# A nanobody against a polymer-forming cytoskeletal protein

This site poses a problem of mixed chemistry. Its β-strands display isoleucines that invite hydrophobic packing, but they share the surface with a glutamate and with loops carrying histidine and arginine. A binder has to cover the nonpolar patches while leaving the polar groups either a partner or access to water.

The target is a polymer-forming cytoskeletal protein from Methanosarcinales, and the binder is a 113-residue nanobody. All structures and binding outcomes here are computed, and none has been checked by experiment.

Target sequence: METEYIKKHPASDTFIIKRRSFFDKDVILTGNVIVGAGSDFWGDLIVEGDIELGKGSIVKGSITAKNAIIGPNCNIGGNVKVTGNLVLLDGSDITGLAKAEGNMTIRPHVVARATECAGDIEIMGKTDIKSIRSGRKVIARRS

Starting nanobody: QVQLQESGGGLVQAGGSLRLSCAASGNVDDDLEEGWYRQAPGKEREFVAAIFLFFLTSYADSVKGRFTISRDNAKNTVYLQMNSLKPEDTAVYYCASGVPKYWGQGTQVTVSS

The predicted pose of the binder on its target:
């Protein structure tokens, strides 16, 4: 499926959303999703495969995916829930719950109300997370 | 407008290795995907590998486990490390970007038995 803002990679199950794209409704895609920097989503972002969210993007709703990388300085108004691994890059801000069934990596200056995962949580540097729950271990590293 | 220049091709014996480089110049900030394609004589151009925004990669089944795509953002350069090369890997290898929209001129890889 291709639109003005969404292109499908010809040789993989991956959708590519151009930088600085805007969506005022939910976005539901049945493959992997690459989101260009500075994109703005007013609804939910529902991804069947893996998602890589480009830096400075805003999602007012929630994100669901298999594995996710939330780019630097992204702002998520709802929850981020993944069935695999979740990476929160520097300065990303999750208003709700960040939940992974696998492992979670949290870079410096991440803000979240709560983080929860079944596997390990690795936290690098200073973060602002009010609740942290791991099914295995929490590893804090100086940064 | 993006300009792509491949290098690193050549002649190698079966079982050997080569590393291809693709240097990008021009307005590269909009590229969310870079990749490699190849074309053997008398065949259609086929997908080899792609690397996306961060770590997500994709490979053709014929090269999985033998080829590795990687990126050096400081140099605006994408690499294709090709190990355990076979005669059927012989082709002109093209760098591409923009899903793809831009193409390099190609570099010849020849694998002798």
């Amino acid at each position: 499926m291709e639109t003005e803002y969404i292109k499908k990679h010809p040789a993989s199950d991956t959708f590519i959303i151009k930088r600085r794209s805007f969506f005022d409704k939910d976005v539901i895609l049945t493959g992997n999703v690459i989101v260009g920097a500075g994109s703005d989503f007013w609804g939910d972002l529902i991804v069947e495969g893996d998602i890589e969210l480009g830096k400075g993007s805003i999602v007012k709703g929630s994100i669901t995916a298999k594995n996710a990388i939330i780019g630097p300085n992204c702002n998520i108004g709802g929850n981020v829930k993944v069935t695999g691994n979740l990476v929160l890059l520097d300065g990303s801000d999750i208003t709700g719950l960040a939940k992974a069934e696998g492992n979670m990596t949290i870079r410096p200056h991440v803000v979240a109300r709560a983080t929860e995962c079944a596997g390990d949580i690795e936290i690098m540097g200073k973060t602002d997370i009010k609740s942290i729950r791991s099914g295995r271990k929490v590893i804090a590293r100086r940064s | 407008q993006v300009q792509l220049q491949e290098s690193g091709g050549g002649l190698v014996q079966a079982g050997g290795s080569l590393r291809l480089s693709c240097a990008a110049s021009g307005n590269v900030d909009d590229d969310l995907e870079e990749g490699w394609y190849r074309q053997a004589p008398g065949k259609e151009r086929e997908f080899v590998a792609a690397i996306f925004l961060f770590f997500l990669t994709s490979y053709a089944d014929s090269v999985k486990g033998r080829f590795t795509i990687s990126r050096d953002n400081a140099k605006n350069t994408v690499y294709l490390q090709m190990n355990s090369l076979k005669p059927e890997d012989t082709a002109v290898y093209y760098c591409a970007s923009g899903v793809p929209k831009y193409w390099g001129q190609g570099t010849q890889v020849t694998v002798s038995s």

Numbering runs sequentially along each chain and follows no antibody scheme. Each trial is compared with the parent, the best design so far.

## Trial 1: Phe55→Val and Leu56→Phe

Together, the CDR2 mutations Phe55→Val and Leu56→Phe rank far worse than the starting design. Both original residues make backbone hydrogen bonds to target Glu52, with Phe55 resting on target Ile69 and Leu56 on target Asn32. The variant has no reliable modelled placement, and the effects of the two mutations cannot be separated.

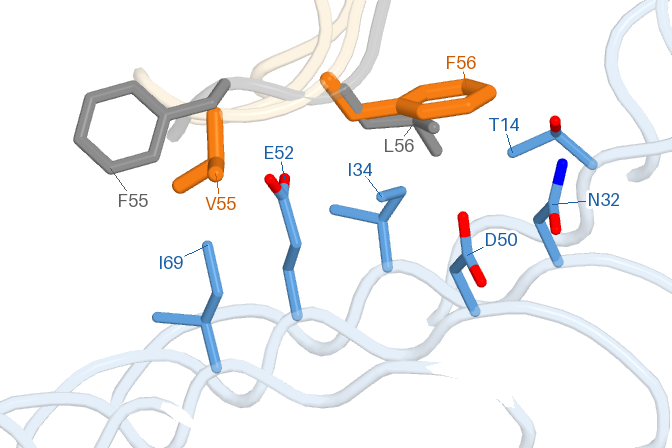
Phe55→Val and Leu56→Phe are overlaid on the parent's pose near target Asn32, Glu52 and Ile69, with old side chains gray, new ones orange and target residues blue. These views use one predicted model apiece and draw its polar contacts as dashes; the text counts only contacts that most of the models share.

## Trial 2: Leu56→Tyr

Leu56→Tyr alone is predicted to impair binding severely. The model cannot settle on a position for this variant. Leucine lies against target Asn32, and a larger, rigid ring may not fit there while the backbone keeps its bond to target Glu52.

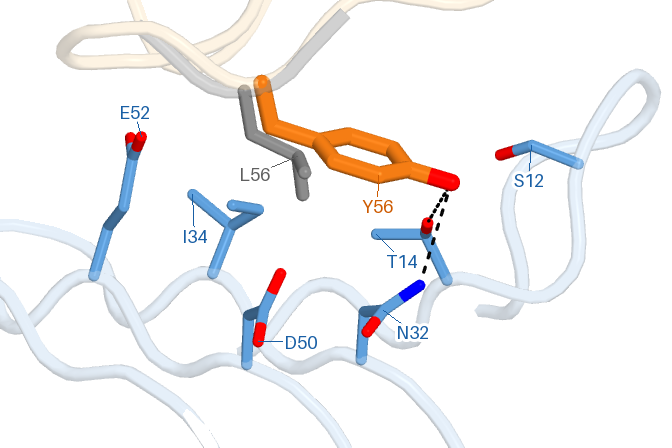
Leu56→Tyr is shown with target Asn32, Ile34 and Glu52.

## Trial 3: Ala50→His and Leu53→Tyr

With Ala50→His and Leu53→Tyr in CDR2, the nanobody is much less likely to bind, by the model. In the parent, Ala50 grazes target His9, while binder Leu53 sits against target Ile34 and Glu52 and makes a backbone hydrogen bond to the latter. No dependable complex emerges. Both mutations add bulk, so either could cause crowding.

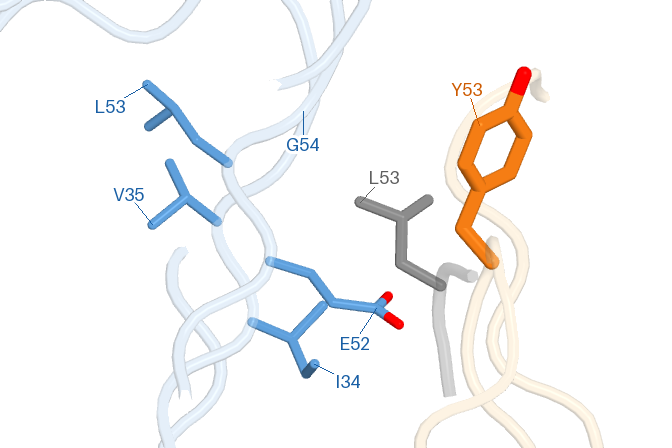
Binder Leu53→Tyr is shown beside target Ile34, Val35 and Glu52.

## Trial 4: Asp29→Ile

Asp29→Ile, in CDR1, ranks worse. The aspartate makes only glancing contact with target Arg19, and isoleucine has no lasting contact with the target. Opposite charges attract even without close packing, so the carboxylate may contribute more than its light touch suggests.

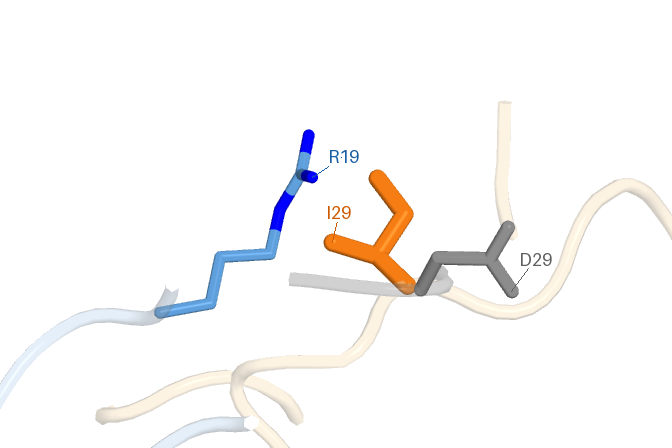
Asp29→Ile is shown with target Arg19.

## Trial 5: Ala50→Phe

Ala50→Phe ranks far worse than the parent. Alanine only brushes target His9, and with phenylalanine the binding orientation becomes uncertain. A light contact need not mean spare room: the ring may crowd the target loop or the nanobody's own side chains.

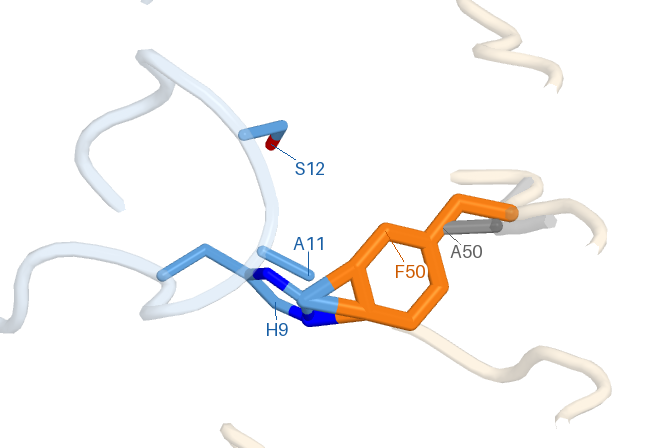
Ala50→Phe is shown near target His9, Ala11 and Ser12.

## Trial 6: Asp29→Tyr and Ser58→Gln

Combining Asp29→Tyr in CDR1 with Ser58→Gln in CDR2 is predicted to impair binding greatly. The original residues lie at the fringe of the interface, just reaching target Arg19 and Ser12, respectively. The variant cannot be placed reliably. Losing the negative charge may matter, as in trial 4, but these faint contacts do not explain so large a drop.

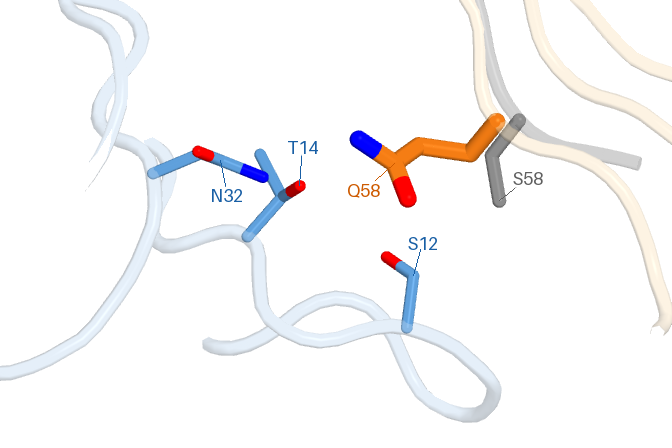
Ser58→Gln is shown with target Ser12, Thr14 and Asn32.

## Trial 7: Phe55→Arg

Phe55→Arg is predicted to improve binding, and the variant becomes the parent. Arginine keeps both the backbone hydrogen bond to target Glu52 and the packing against target Ile69, while binder Leu56 gains contact with target Ile34.

Arginine's long hydrocarbon stem can evidently stand in for the ring. Its positive tip may also suit the neighbourhood of the target glutamate, although no salt bridge is seen.

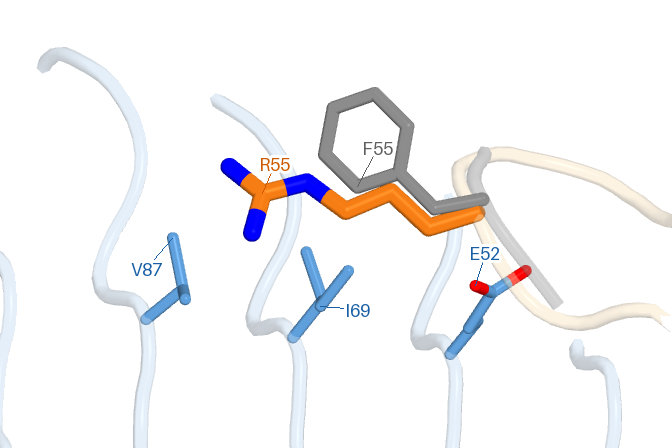
Phe55→Arg is shown with target Glu52, Ile69 and Val87.

## Trial 8: Leu53→Asn

Binder Leu53→Asn ranks far worse than the new Arg55 parent. The leucine covers target Ile34 and Glu52, whereas the asparagine variant finds no convincing placement. The two side chains are of broadly similar size, which suggests that a polar amide is a poor match for the isoleucine surface.

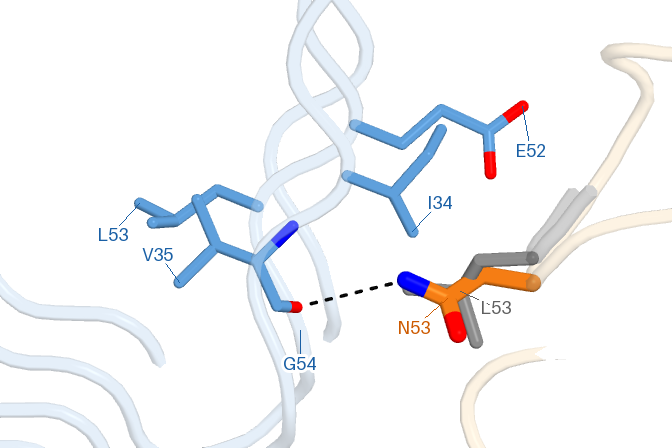
Binder Leu53→Asn is shown beside target Ile34, Val35 and Glu52.

## Trial 9: Leu32→Trp

By the model, Leu32→Trp in CDR1 makes binding much less likely. The parent's leucine nestles against target Ile16, Ile34 and Gly36. Tryptophan holds no stable contact with the target, and binder Phe52 also loses its packing against target Ile16. The indole is probably too large for this spot and disturbs neighbouring contacts.

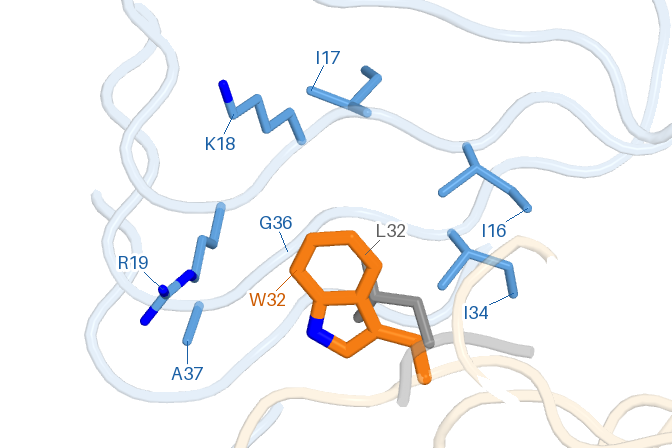
Leu32→Trp is shown with target Ile16, Ile34 and Gly36.

## Trial 10: Phe52→Tyr

Phe52→Tyr, in CDR2, is predicted to impair binding sharply. Phenylalanine spans target His9, Thr14, Ile16 and Ile34, of which tyrosine retains only Thr14 and Ile34. Binder Glu33 also stops packing against target His9.

New contacts, from binder Phe54 to target Pro72 and from binder Val99 to target Lys7, do not make up the loss. The added hydroxyl may be hard to accommodate in this largely nonpolar patch, forcing the interface to shift.

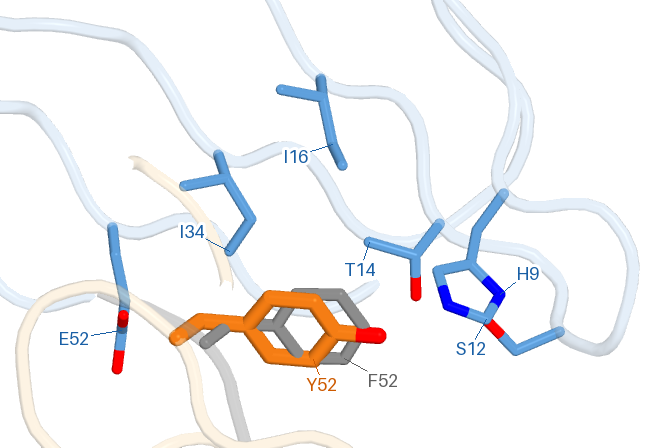
Phe52→Tyr is shown among target His9, Thr14, Ile16 and Ile34.

## Trial 11: Arg55→His

Arg55→His ranks worse, so arginine stays. Histidine preserves the backbone hydrogen bond to target Glu52 and the contact with target Ile69, so the contacts leave the difference unexplained. It is shorter and mostly uncharged at neutral pH, which fits the idea that arginine's reach or charge helps.

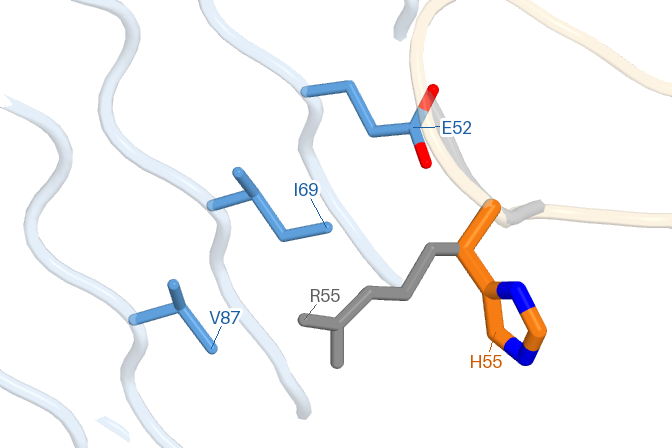
Arg55→His is shown with target Glu52, Ile69 and Val87.

## Trial 12: Phe54→Lys

Phe54→Lys leaves the nanobody far less likely to bind, by the model. This CDR2 ring lies across target Glu52, Ile69, Gly71 and Leu89, and its backbone bonds to Glu52. The lysine variant yields no trustworthy complex. A flexible, charged chain probably cannot replace the broad aromatic face, even with a glutamate nearby.

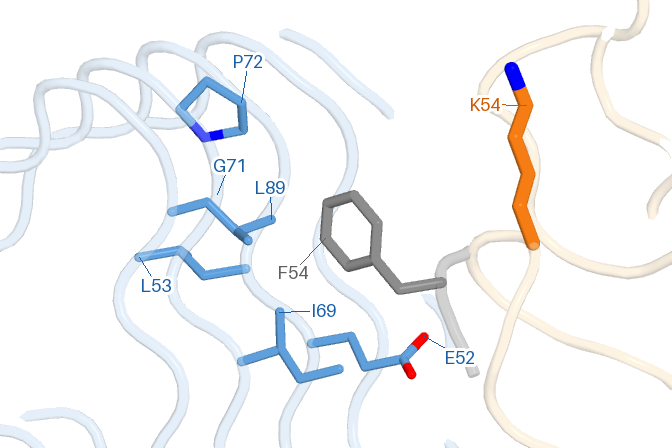
Phe54→Lys is overlaid on the parent's pose with target Glu52, Ile69, Gly71 and Leu89.

## Trial 13: Leu32→Phe

Leu32→Phe ranks far worse. Like tryptophan, phenylalanine gives up leucine's contacts with target Ile16, Ile34 and Gly36 and forms no steady replacements. Binder Asp30 also switches its salt bridge from target Arg19 to Lys55, suggesting that CDR1 shifts when a ring is placed at position 32.

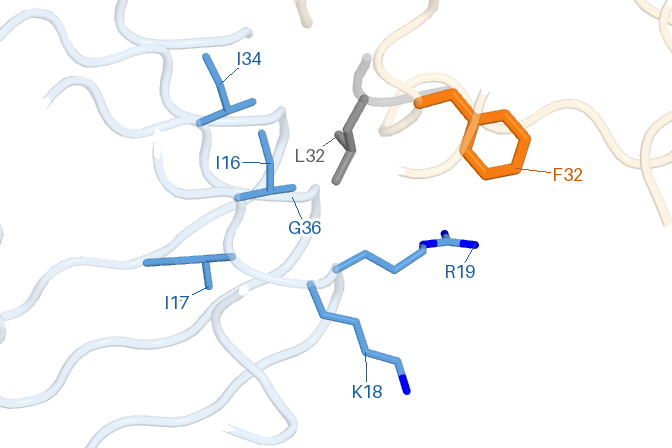
Leu32→Phe is shown with target Ile16, Arg19, Ile34 and Gly36.

## Trial 14: Leu53→Phe

The model predicts that binder Leu53→Phe strongly impairs binding. Leucine's fit against target Ile34 and Glu52 gives way to an ill-defined complex. Taken with the asparagine result, this suggests that the position needs both nonpolar character and something close to leucine's size and shape.

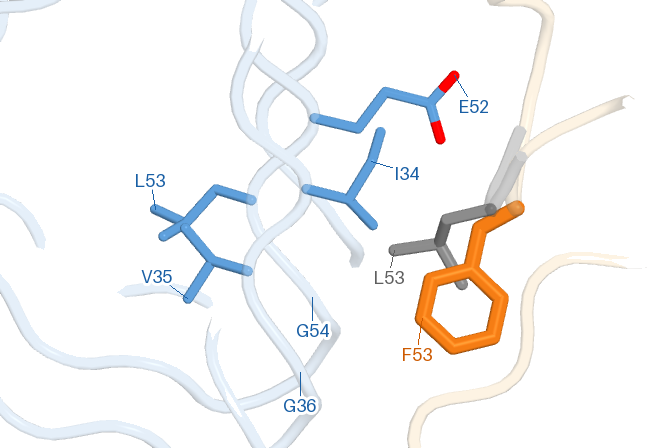
Binder Leu53→Phe is shown beside target Ile34, Gly36 and Glu52.

## Trial 15: Phe52→Met

With Phe52→Met, the design ranks far worse. The parent's ring covers target His9, Thr14, Ile16 and Ile34, but the methionine variant cannot be positioned with confidence. Methionine is also hydrophobic, so the flat, rigid shape of phenylalanine probably matters, along with its lack of a hydroxyl.

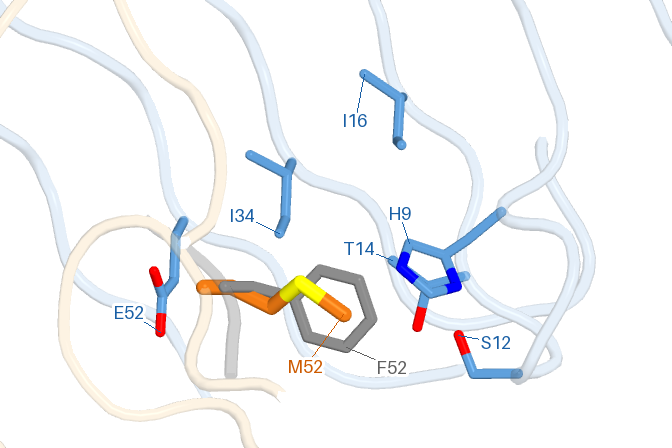
Phe52→Met is shown among target His9, Thr14, Ile16 and Ile34.

## Trial 16: Phe54→Tyr

Phe54→Tyr makes the nanobody more likely to bind, by the model, and is carried forward with Arg55. Tyrosine keeps the backbone bond to target Glu52 and the packing against target Glu52, Ile69, Gly71 and Leu89. It also reaches target Leu53, touching it and hydrogen bonding to its backbone. Elsewhere, binder Asp30 gains packing against target Arg19.

The chemical change is the same as in trial 10. The likely difference is that here the hydroxyl finds a partner without costing the ring its contacts.

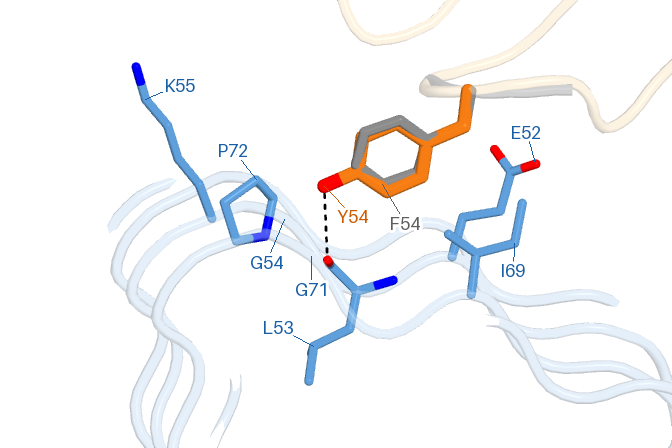
Phe54→Tyr is shown with target Glu52, Leu53, Ile69 and Gly71.

## Trial 17: Asp30→Thr and Glu34→Tyr

The CDR1 pair Asp30→Thr and Glu34→Tyr ranks better, and both mutations are kept. Threonine gives up the aspartate's salt bridge and packing with target Arg19, leaving no persistent target contact. Position 34 has none before or after. Binder Glu33 gains contact with target Ile16.

In the resulting complex, target Arg19 is still engaged, through a salt bridge with binder Asp31 and packing with binder Asp29. Removing two negative charges from a very acidic loop may help it settle, but the contacts do not clearly explain the gain, and neither mutation can be credited alone.

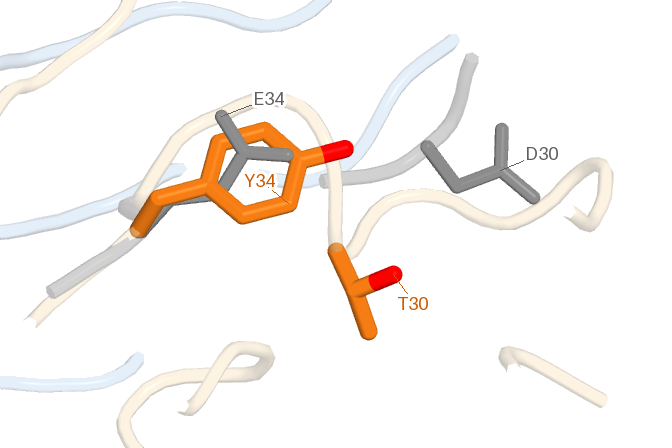
Asp30→Thr and Glu34→Tyr are shown with the old binder overlaid on the new pose and no target residue close enough to draw.

## The resulting design

The best design carries Asp30→Thr, Glu34→Tyr, Phe54→Tyr and Phe55→Arg. It ranks far better than the starting nanobody, and its interface is predicted with confidence.

Final sequence: QVQLQESGGGLVQAGGSLRLSCAASGNVDTDLEYGWYRQAPGKEREFVAAIFLYRLTSYADSVKGRFTISRDNAKNTVYLQMNSLKPEDTAVYYCASGVPKYWGQGTQVTVSS

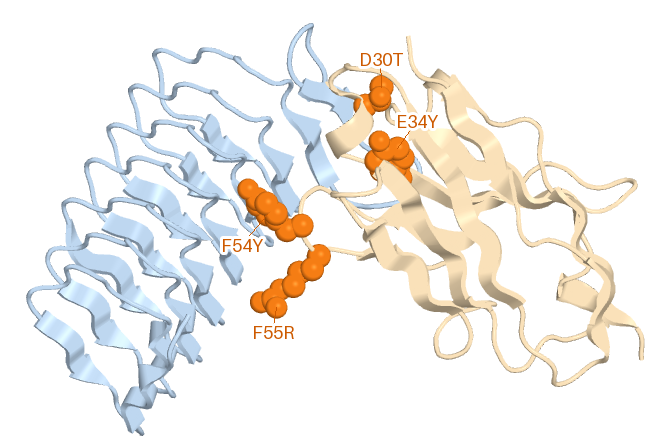
The whole final complex is shown with the target pale blue, the binder pale orange and the side chains that differ from the start as orange spheres.

## What this target wants from a binder

The predictions favor an interface centred on CDR2, where binder residues 53 to 56 make backbone hydrogen bonds to target Glu52. The preferred side chains are phenylalanine at 52 over target Ile16 and Ile34, leucines at 53 and 56, tyrosine at 54 reaching the backbone of target Leu53, and arginine at 55 along target Ile69.

In CDR1, they favor leucine at 32 against target Ile16 and Gly36, and acidic character near target Arg19, although binder Asp30 can be given up when Glu34 also changes. Binder Glu33, Phe47, Val99 and Pro100 contact the target loop around His9, but no alternatives are tested there.

The predictions argue against aromatic rings at binder positions 32, 50, 53 and 56, a polar amide at 53, tyrosine or methionine at 52, and lysine at 54. Overall, they favor preserving the closely fitted hydrophobic side chains and adding polar groups only where the existing packing survives.